# Shaping a minibinder against fibrinogen-like protein A

The binder covers a patch of strands and neighbouring loops on fibrinogen-like protein A from Pomacea canaliculata, a surface mixing aromatic, polar and charged side chains. This 84-residue minibinder meets it with two helices and an N-terminal loop. None of these binders has been made or tested, so every structure and binding effect is a computed prediction.

Target sequence, possibly one domain of the protein: MDTTDGGWLVIQRRRDFTVDFNRSWTEYKNGFGNISGDYWLGLDAIGKLMNHSYSRLRVDLVADPGRKYWAEYGEFFFSAIFYGDSPIRGYGLHVSGYSGDAGNGLTPSYQRDFITYDRNLNGCFSSRKGAWWYPYDCSTTTNLFTPDKNDMTWGDIGRVTFSEMKIKSEWY

Starting binder: GIKYNYQEPSPENEAVFQIVNKKIEELKDEAQRKLKAEGKSKKETRDARWRLAKKLSALAHTFSGDLDELLEKQRKLLEEELAQ

In silico complex, binder last:
């Protein structure tokens, strides 16, 4: 792992919008895009890193006309979600210990499952908003995985034109 | 009594889910504070908080039944963690 930027490993970036984020469940599990540009590392790889002490999350954002914001969470992991005896396994978003100036945009998504067009268990997927950890009523003011840059948002900031999600190891 | 099942979404179950989530965070914080007060290391308290968080989340996503029973099971998970 390259830690030359203060020990943070980038797991998602939206900068130039050259990579399509309207992806399948399998693609979101495995990752996609270009590590030097826009990409998503993959739910499975991120989950493995979390089990090896990568438990801090930072989100860096830019809104027009270039205003920078950040959010950090001291605790970040995926909660397993099982549907009866089904082999279907969810990736519930567990975050806590918020700090930053962006506002806690992930509150509605706490412990919600990840939704894609082909694994749309709560019916919240839409082609405009794309994949996300949607709450029960589908209402969120944050989504960083939207297909179109004009639809990407974070909480009370509203529209953002850049996002970077990154994780950092806890020293054990 | 009040019923809970994460996998049967409704406005009523949403309100109960928020109560359950708040209790999860309270129990995690209580575990950390009590273990720190017992002189446990930073690593020991973080590991305990992490283990408890995973168990509480799994319970919230698999349980179906009365809310009071769920909350009692959550309390027991905390007690088991503190007894280690």
């Amino acid at each position: 792992m390259d830690t030359t930027d203060g020990g943070w490993l980038v797991i998602q970036r939206r900068r130039d919008f050259t990579v399509d984020f309207n992806r399948s469940w399998t693609e979101y599990k495995n990752g996609f895009g270009n590590i030097s540009g826009d990409y998503w590392l993959g739910l499975d790889a991120i989950g493995k890193l979390m089990n090896h002490s990568y438990s801090r999350l930072r989100v860096d954002l830019v809104a027009d006309p270039g205003r920078k914001y950040w959010a950090e969470y001291g605790e970040f992991f995926f909660s397993a979600i099982f549907y009866g005896d089904s082999p279907i396994r969810g990736y519930g978003l567990h975050v806590s210990g918020y700090s930053g100036d962006a506002g806690n945009g992930l509150t509605p998504s706490y412990q919600r499952d990840f939704i894609t067009y082909d694994r749309n268990l709560n019916g919240c997927f839409s082609s405009r908003k794309g994949a996300w950890w949607y709450p029960y009523d589908c209402s969120t003011t944050t989504n960083l995985f939207t297909p179109d840059k004009n639809d990407m948002t974070w909480g009370d900031i509203g529209r953002v034109t850049f996002s970077e999600m990154k994780i950092k190891s806890e020293w054990y | 009594g009040i019923k809970y099942n994460y996998q049967e979404p409704s406005p009523e179950n949403e309100a109960v889910f928020q109560i359950v989530n708040k209790k999860i965070e309270e129990l995690k914080d209580e575990a950390q504070r009590k273990l720190k007060a017992e002189g446990k290391s930073k690593k020991e308290t973080r590991d305990a908080r992490w283990r408890l968080a995973k168990k509480l989340s799994a319970l919230a996503h698999t349980f179906s039944g009365d809310l009071d029973e769920l909350l009692e099971k959550q309390r027991k998970l905390l007690e088991e963690e503190l007894a280690q």

Mutations always refer to the binder, and each trial is compared with the parent sequence, the best design so far.

## The second helix and the N-terminal loop

Would H61N hurt how this binder sticks to the target?

Result: Yes, it is predicted to hurt badly. In helix 2, binder His61 rests against target Ile81 and Gln111 and hydrogen-bonds to the Gln111 backbone. With asparagine, no reliable bound arrangement emerges. A small amide probably cannot replace a ring that both packs and bonds.

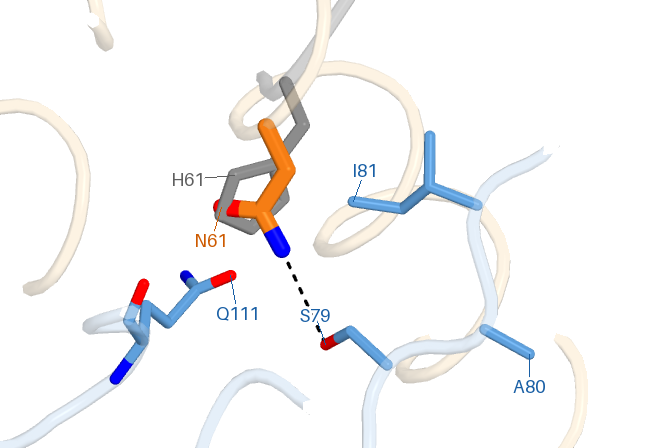
H61N near target Ser79, Ile81 and Gln111, with the old side chain gray, the new one orange and target residues blue. Dashes in these pictures mark polar contacts in a single prediction; some don't hold up in repeat predictions, and the text doesn't count them.

Is the K54N variant predicted to be the better binder here?

Result: No, it is predicted to be worse. Binder Lys54, in helix 2, lies against target Phe77 and hydrogen-bonds to target Asn51. Asparagine only grazes Phe77 and its neighbours, suggesting that it is too short.

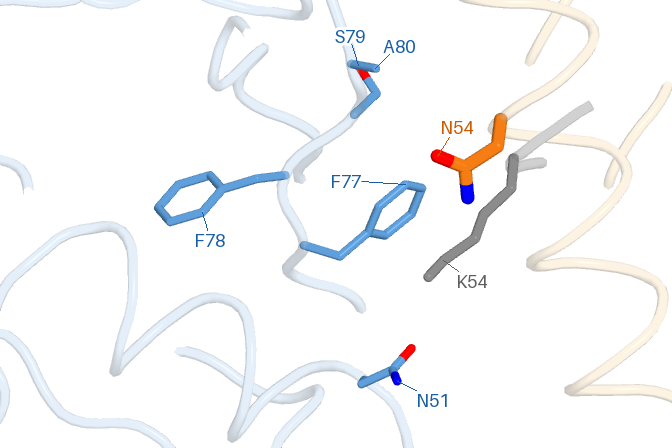
K54N near target Asn51 and Phe77.

What does P9Q do to the interaction with the target?

Result: It tightens the predicted interaction, and P9Q enters the parent sequence. Either residue in this loop position packs against target Tyr136. The gains lie elsewhere: binder Trp50 reaches target Ser55 and Glu75, and binder Ser57 reaches target Phe77. Removing a rigid proline may let the binder settle differently.

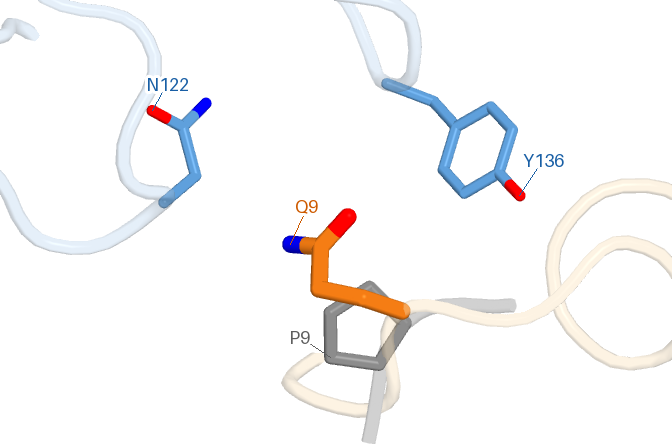
P9Q near target Asn122 and Tyr136.

Would Y6R/E14L hurt the binder's grip?

Result: Yes, a large loss is predicted. Replacing a tyrosine that hardly meets the target, binder Arg6 pairs with target Asp113 and bonds to the Gln111 backbone, but sits near the like-charged Arg112. In helix 1, Leu14 gives up glutamate's salt bridge to target Arg112 and its packing on Tyr136. Crowding that arginine while removing its partner could explain the loss, though neither mutation is isolated.

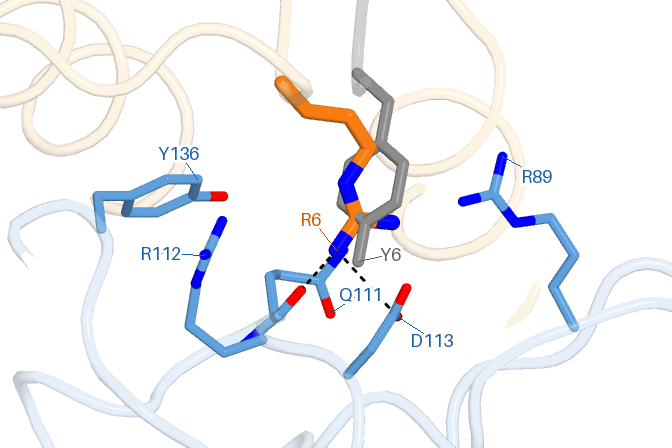
Y6R near target Gln111, Arg112 and Asp113.

## The face around target Glu75 and Phe77

Is Q32E/K54Q predicted to make a better binder?

Result: No, it is predicted to be comparable, and the parent stays. Binder position 32, in helix 1, makes no lasting target contact either way. Gln54 preserves the packing on target Phe77 that the shorter asparagine lost, so reach seems to matter more than charge here.

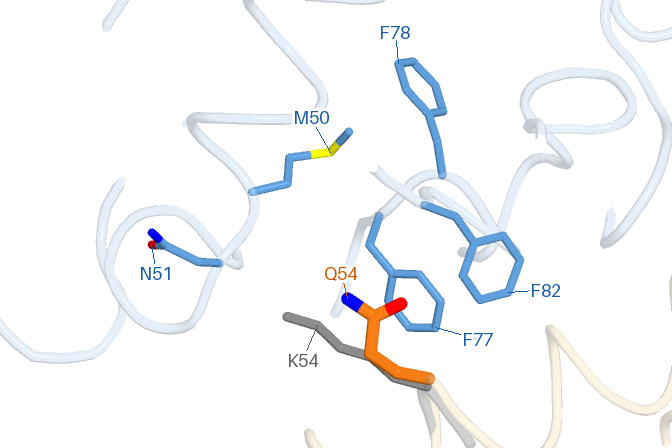
K54Q near target Asn51 and Phe77.

What does A53V/L59I do to the interaction?

Result: It greatly loosens the predicted interaction. Both sites lie in helix 2. Binder Val53 still touches target Phe77, and position 59 stays off the interface, but binder Ser57 loses Phe77 and helix 1 loses contacts with target Ser96 and Gln111. Both replacements branch near the backbone, which suits helices poorly, so either could be responsible.

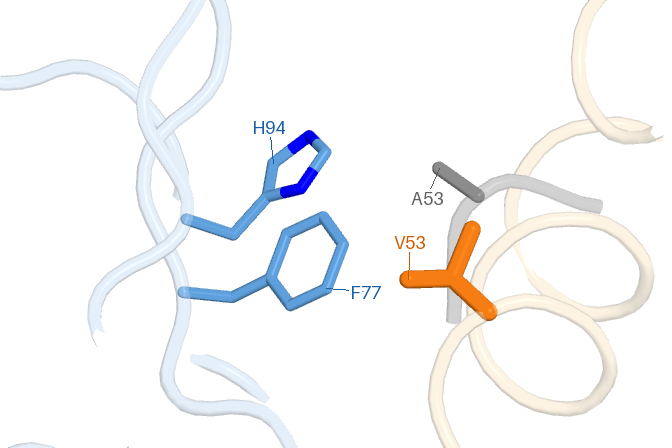
A53V near target Phe77 and His94.

Would R49K hurt binding?

Result: Yes, it is predicted to hurt. Binder Arg49, in helix 2, both packs against target Glu75 and forms a salt bridge with it. Lysine keeps only the salt bridge, so arginine's broad, flat tip apparently offers something beyond charge.

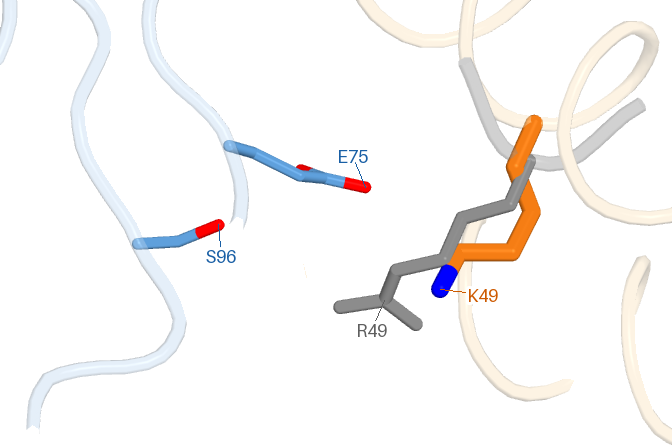
R49K near target Glu75 and Ser96.

Is K28D/A53K predicted to be the better binder?

Result: No, it is predicted to be far worse, with no dependable bound structure. Binder Lys28, in helix 1, pairs with target Glu75 and hydrogen-bonds to His94 and Ser96. Aspartate could repel Glu75, while lysine at 53 could crowd target Phe77. The trial cannot separate these effects.

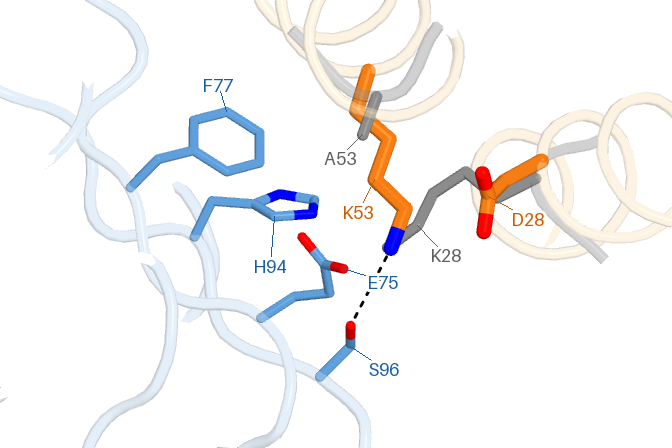
K28D/A53K near target Glu75, Phe77, His94 and Ser96.

What does W50Y/A58K do to the interaction?

Result: It tightens the predicted interaction, and both helix 2 mutations are kept. Binder Trp50 packs on target Ser55, Glu75, Phe76 and Phe77. Tyrosine stays against Glu75 and Phe77, reaches target Tyr54 and Tyr172, and hydrogen-bonds to the Ser55 and Phe76 backbones. Binder Lys58 meets target Phe82, where alanine had almost no contact, and binder Asp47, Arg51 and Lys54 now engage target Tyr172. A slimmer ring with a hydroxyl plausibly suits these strands, but the credit belongs to the pair.

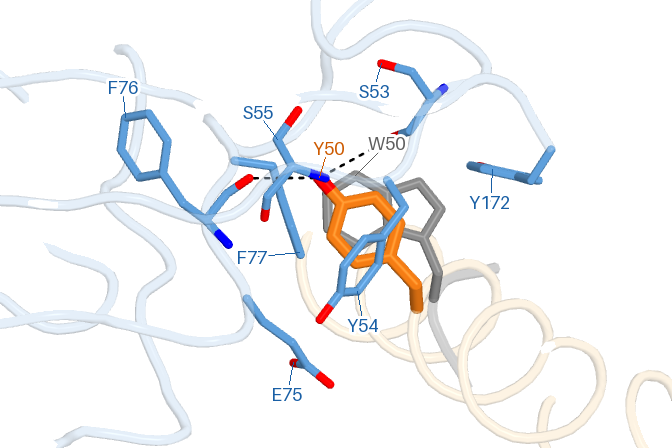
W50Y near target Tyr54, Ser55, Phe76, Phe77 and Tyr172.

## Around target Gln111 and the edges of the site

Would H61R hurt how the binder sticks?

Result: Yes, it is predicted to hurt severely. Binder His61 now nestles against target Ser79 and Gln111, still bonding to the latter's backbone. Arginine, like asparagine, yields no trustworthy complex. Since smaller and longer polar residues both fare poorly, histidine's shape probably matters.

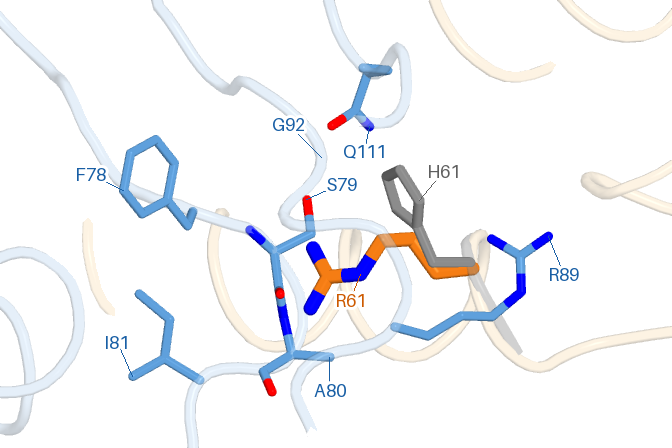
H61R, laid onto the earlier design's pose, near target Ser79, Ile81 and Gln111.

Is A60H predicted to be the better binder?

Result: Yes, it is predicted to be better and becomes the parent. Alanine and histidine alike only brush target Gln111 from helix 2, while binder Ser57 trades a hydrogen bond with target Ser79 for one with His94. These contacts do not clearly explain the gain.

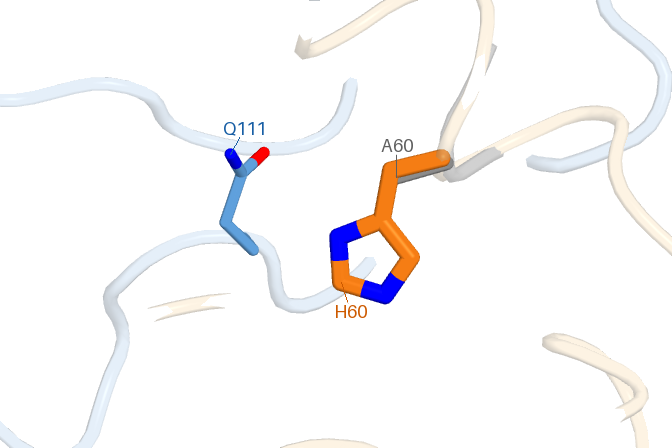
A60H near target Gln111.

What does Q7G/D47N do to the interaction?

Result: It tightens the predicted interaction, and both mutations carry forward. In the binder's loop, Gly7 largely gives up glutamine's packing on target Arg89. In helix 2, Asn47 packs on target Tyr172 as aspartate did. Binder His60 now packs against and hydrogen-bonds to target Gln111. A more flexible loop or the loss of a negative charge may help the fit.

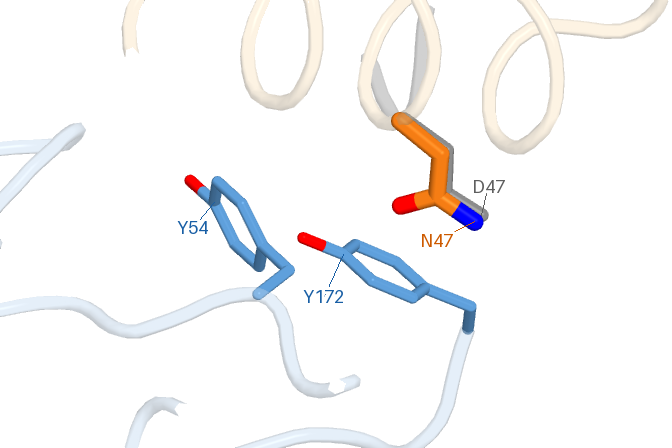
D47N near target Tyr54 and Tyr172.

Would S10V hurt binding?

Result: Yes, the predicted damage is large. Either residue in this loop position scarcely touches target Tyr136, yet binder Phe17 and Asn21 lose their packing on target Gln111, and binder Glu25 comes near the like-charged target Glu75. The effect looks indirect: serine may help set the start of helix 1.

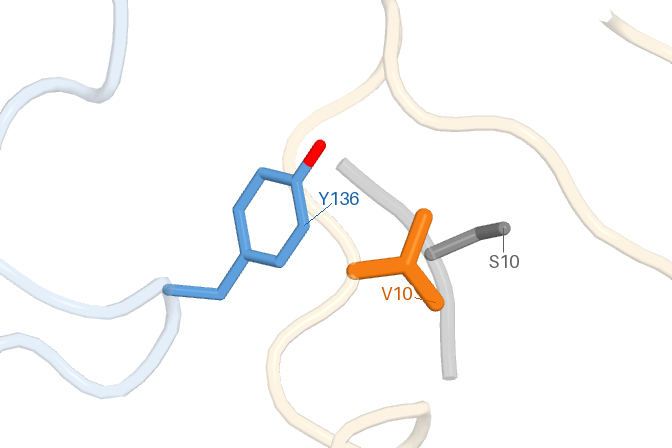
S10V near target Tyr136.

Is H60S predicted to be the better binder?

Result: No, it is predicted to be much worse. Serine loses histidine's hydrogen bond and packing with target Gln111. Farther along helix 2, binder Arg46 and Tyr50 lose target Tyr54, and binder Asn47 loses Tyr172. Histidine may therefore steady the whole helix, though earlier parents managed with alanine.

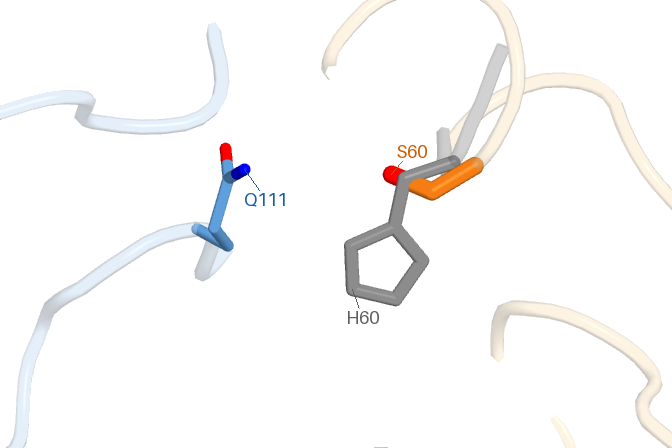
H60S near target Gln111.

What does K28R/A53R do to the interaction?

Result: It sharply loosens the predicted interaction, leaving no convincing bound arrangement. Arginine keeps the charge that binder Lys28 presents to target Glu75, but may fit poorly beside His94 and Ser96. Arginine at 53 may crowd target Phe77. Every larger residue tried at 53 accompanies a heavy loss, though always alongside another mutation.

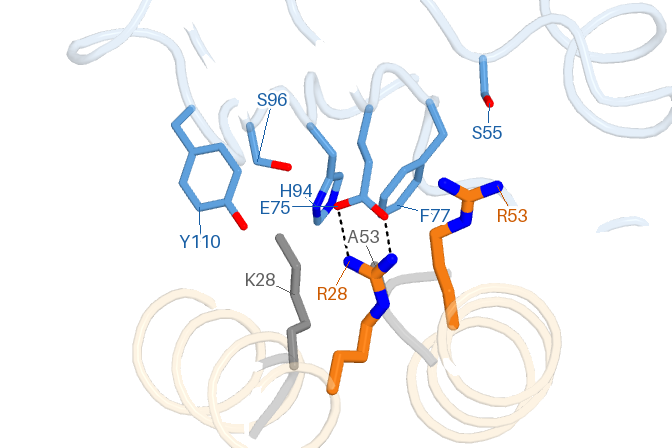
K28R/A53R near target Glu75, Phe77, His94 and Ser96.

## What this target wants

The best design carries Q7G/P9Q/D47N/W50Y/A58K/A60H. It is predicted to bind far better than the start, with a confidently modelled interface.

Final binder: GIKYNYGEQSPENEAVFQIVNKKIEELKDEAQRKLKAEGKSKKETRNARYRLAKKLSKLHHTFSGDLDELLEKQRKLLEEELAQ

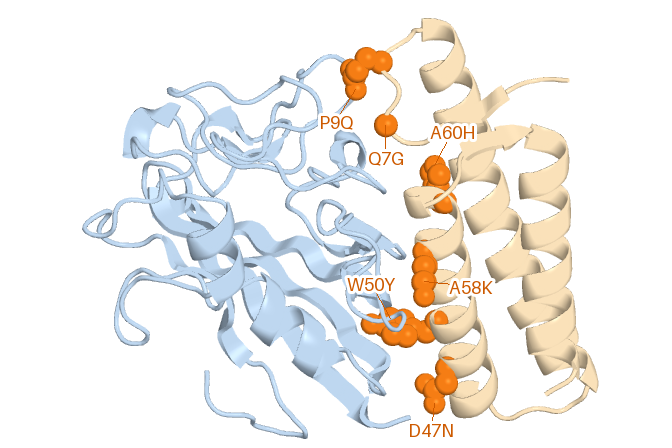
The final complex, with the target pale blue, the binder pale orange and side chains that differ from the start as orange spheres.

The predictions favor histidines at binder positions 60 and 61 against target Gln111, and Arg49 and Lys28 facing target Glu75. Around target Phe77, they favor Tyr50 bonding to the strand backbones, a long side chain at 54 and probably a small one at 53. Toward the binder's N-terminus, they favor Gln9 on target Tyr136, serine at 10 and probably Glu14 paired with target Arg112. Support for Gly7, Asn47, Tyr50 and Lys58 comes only from paired mutations.

The predictions argue against replacing either histidine, shortening 54 to asparagine or putting valine at 10, and more tentatively against enlarging 53 or placing like charges beside target Glu75 or Arg112. Even a swap that keeps the charge, such as R49K, can cost predicted binding when packing is lost.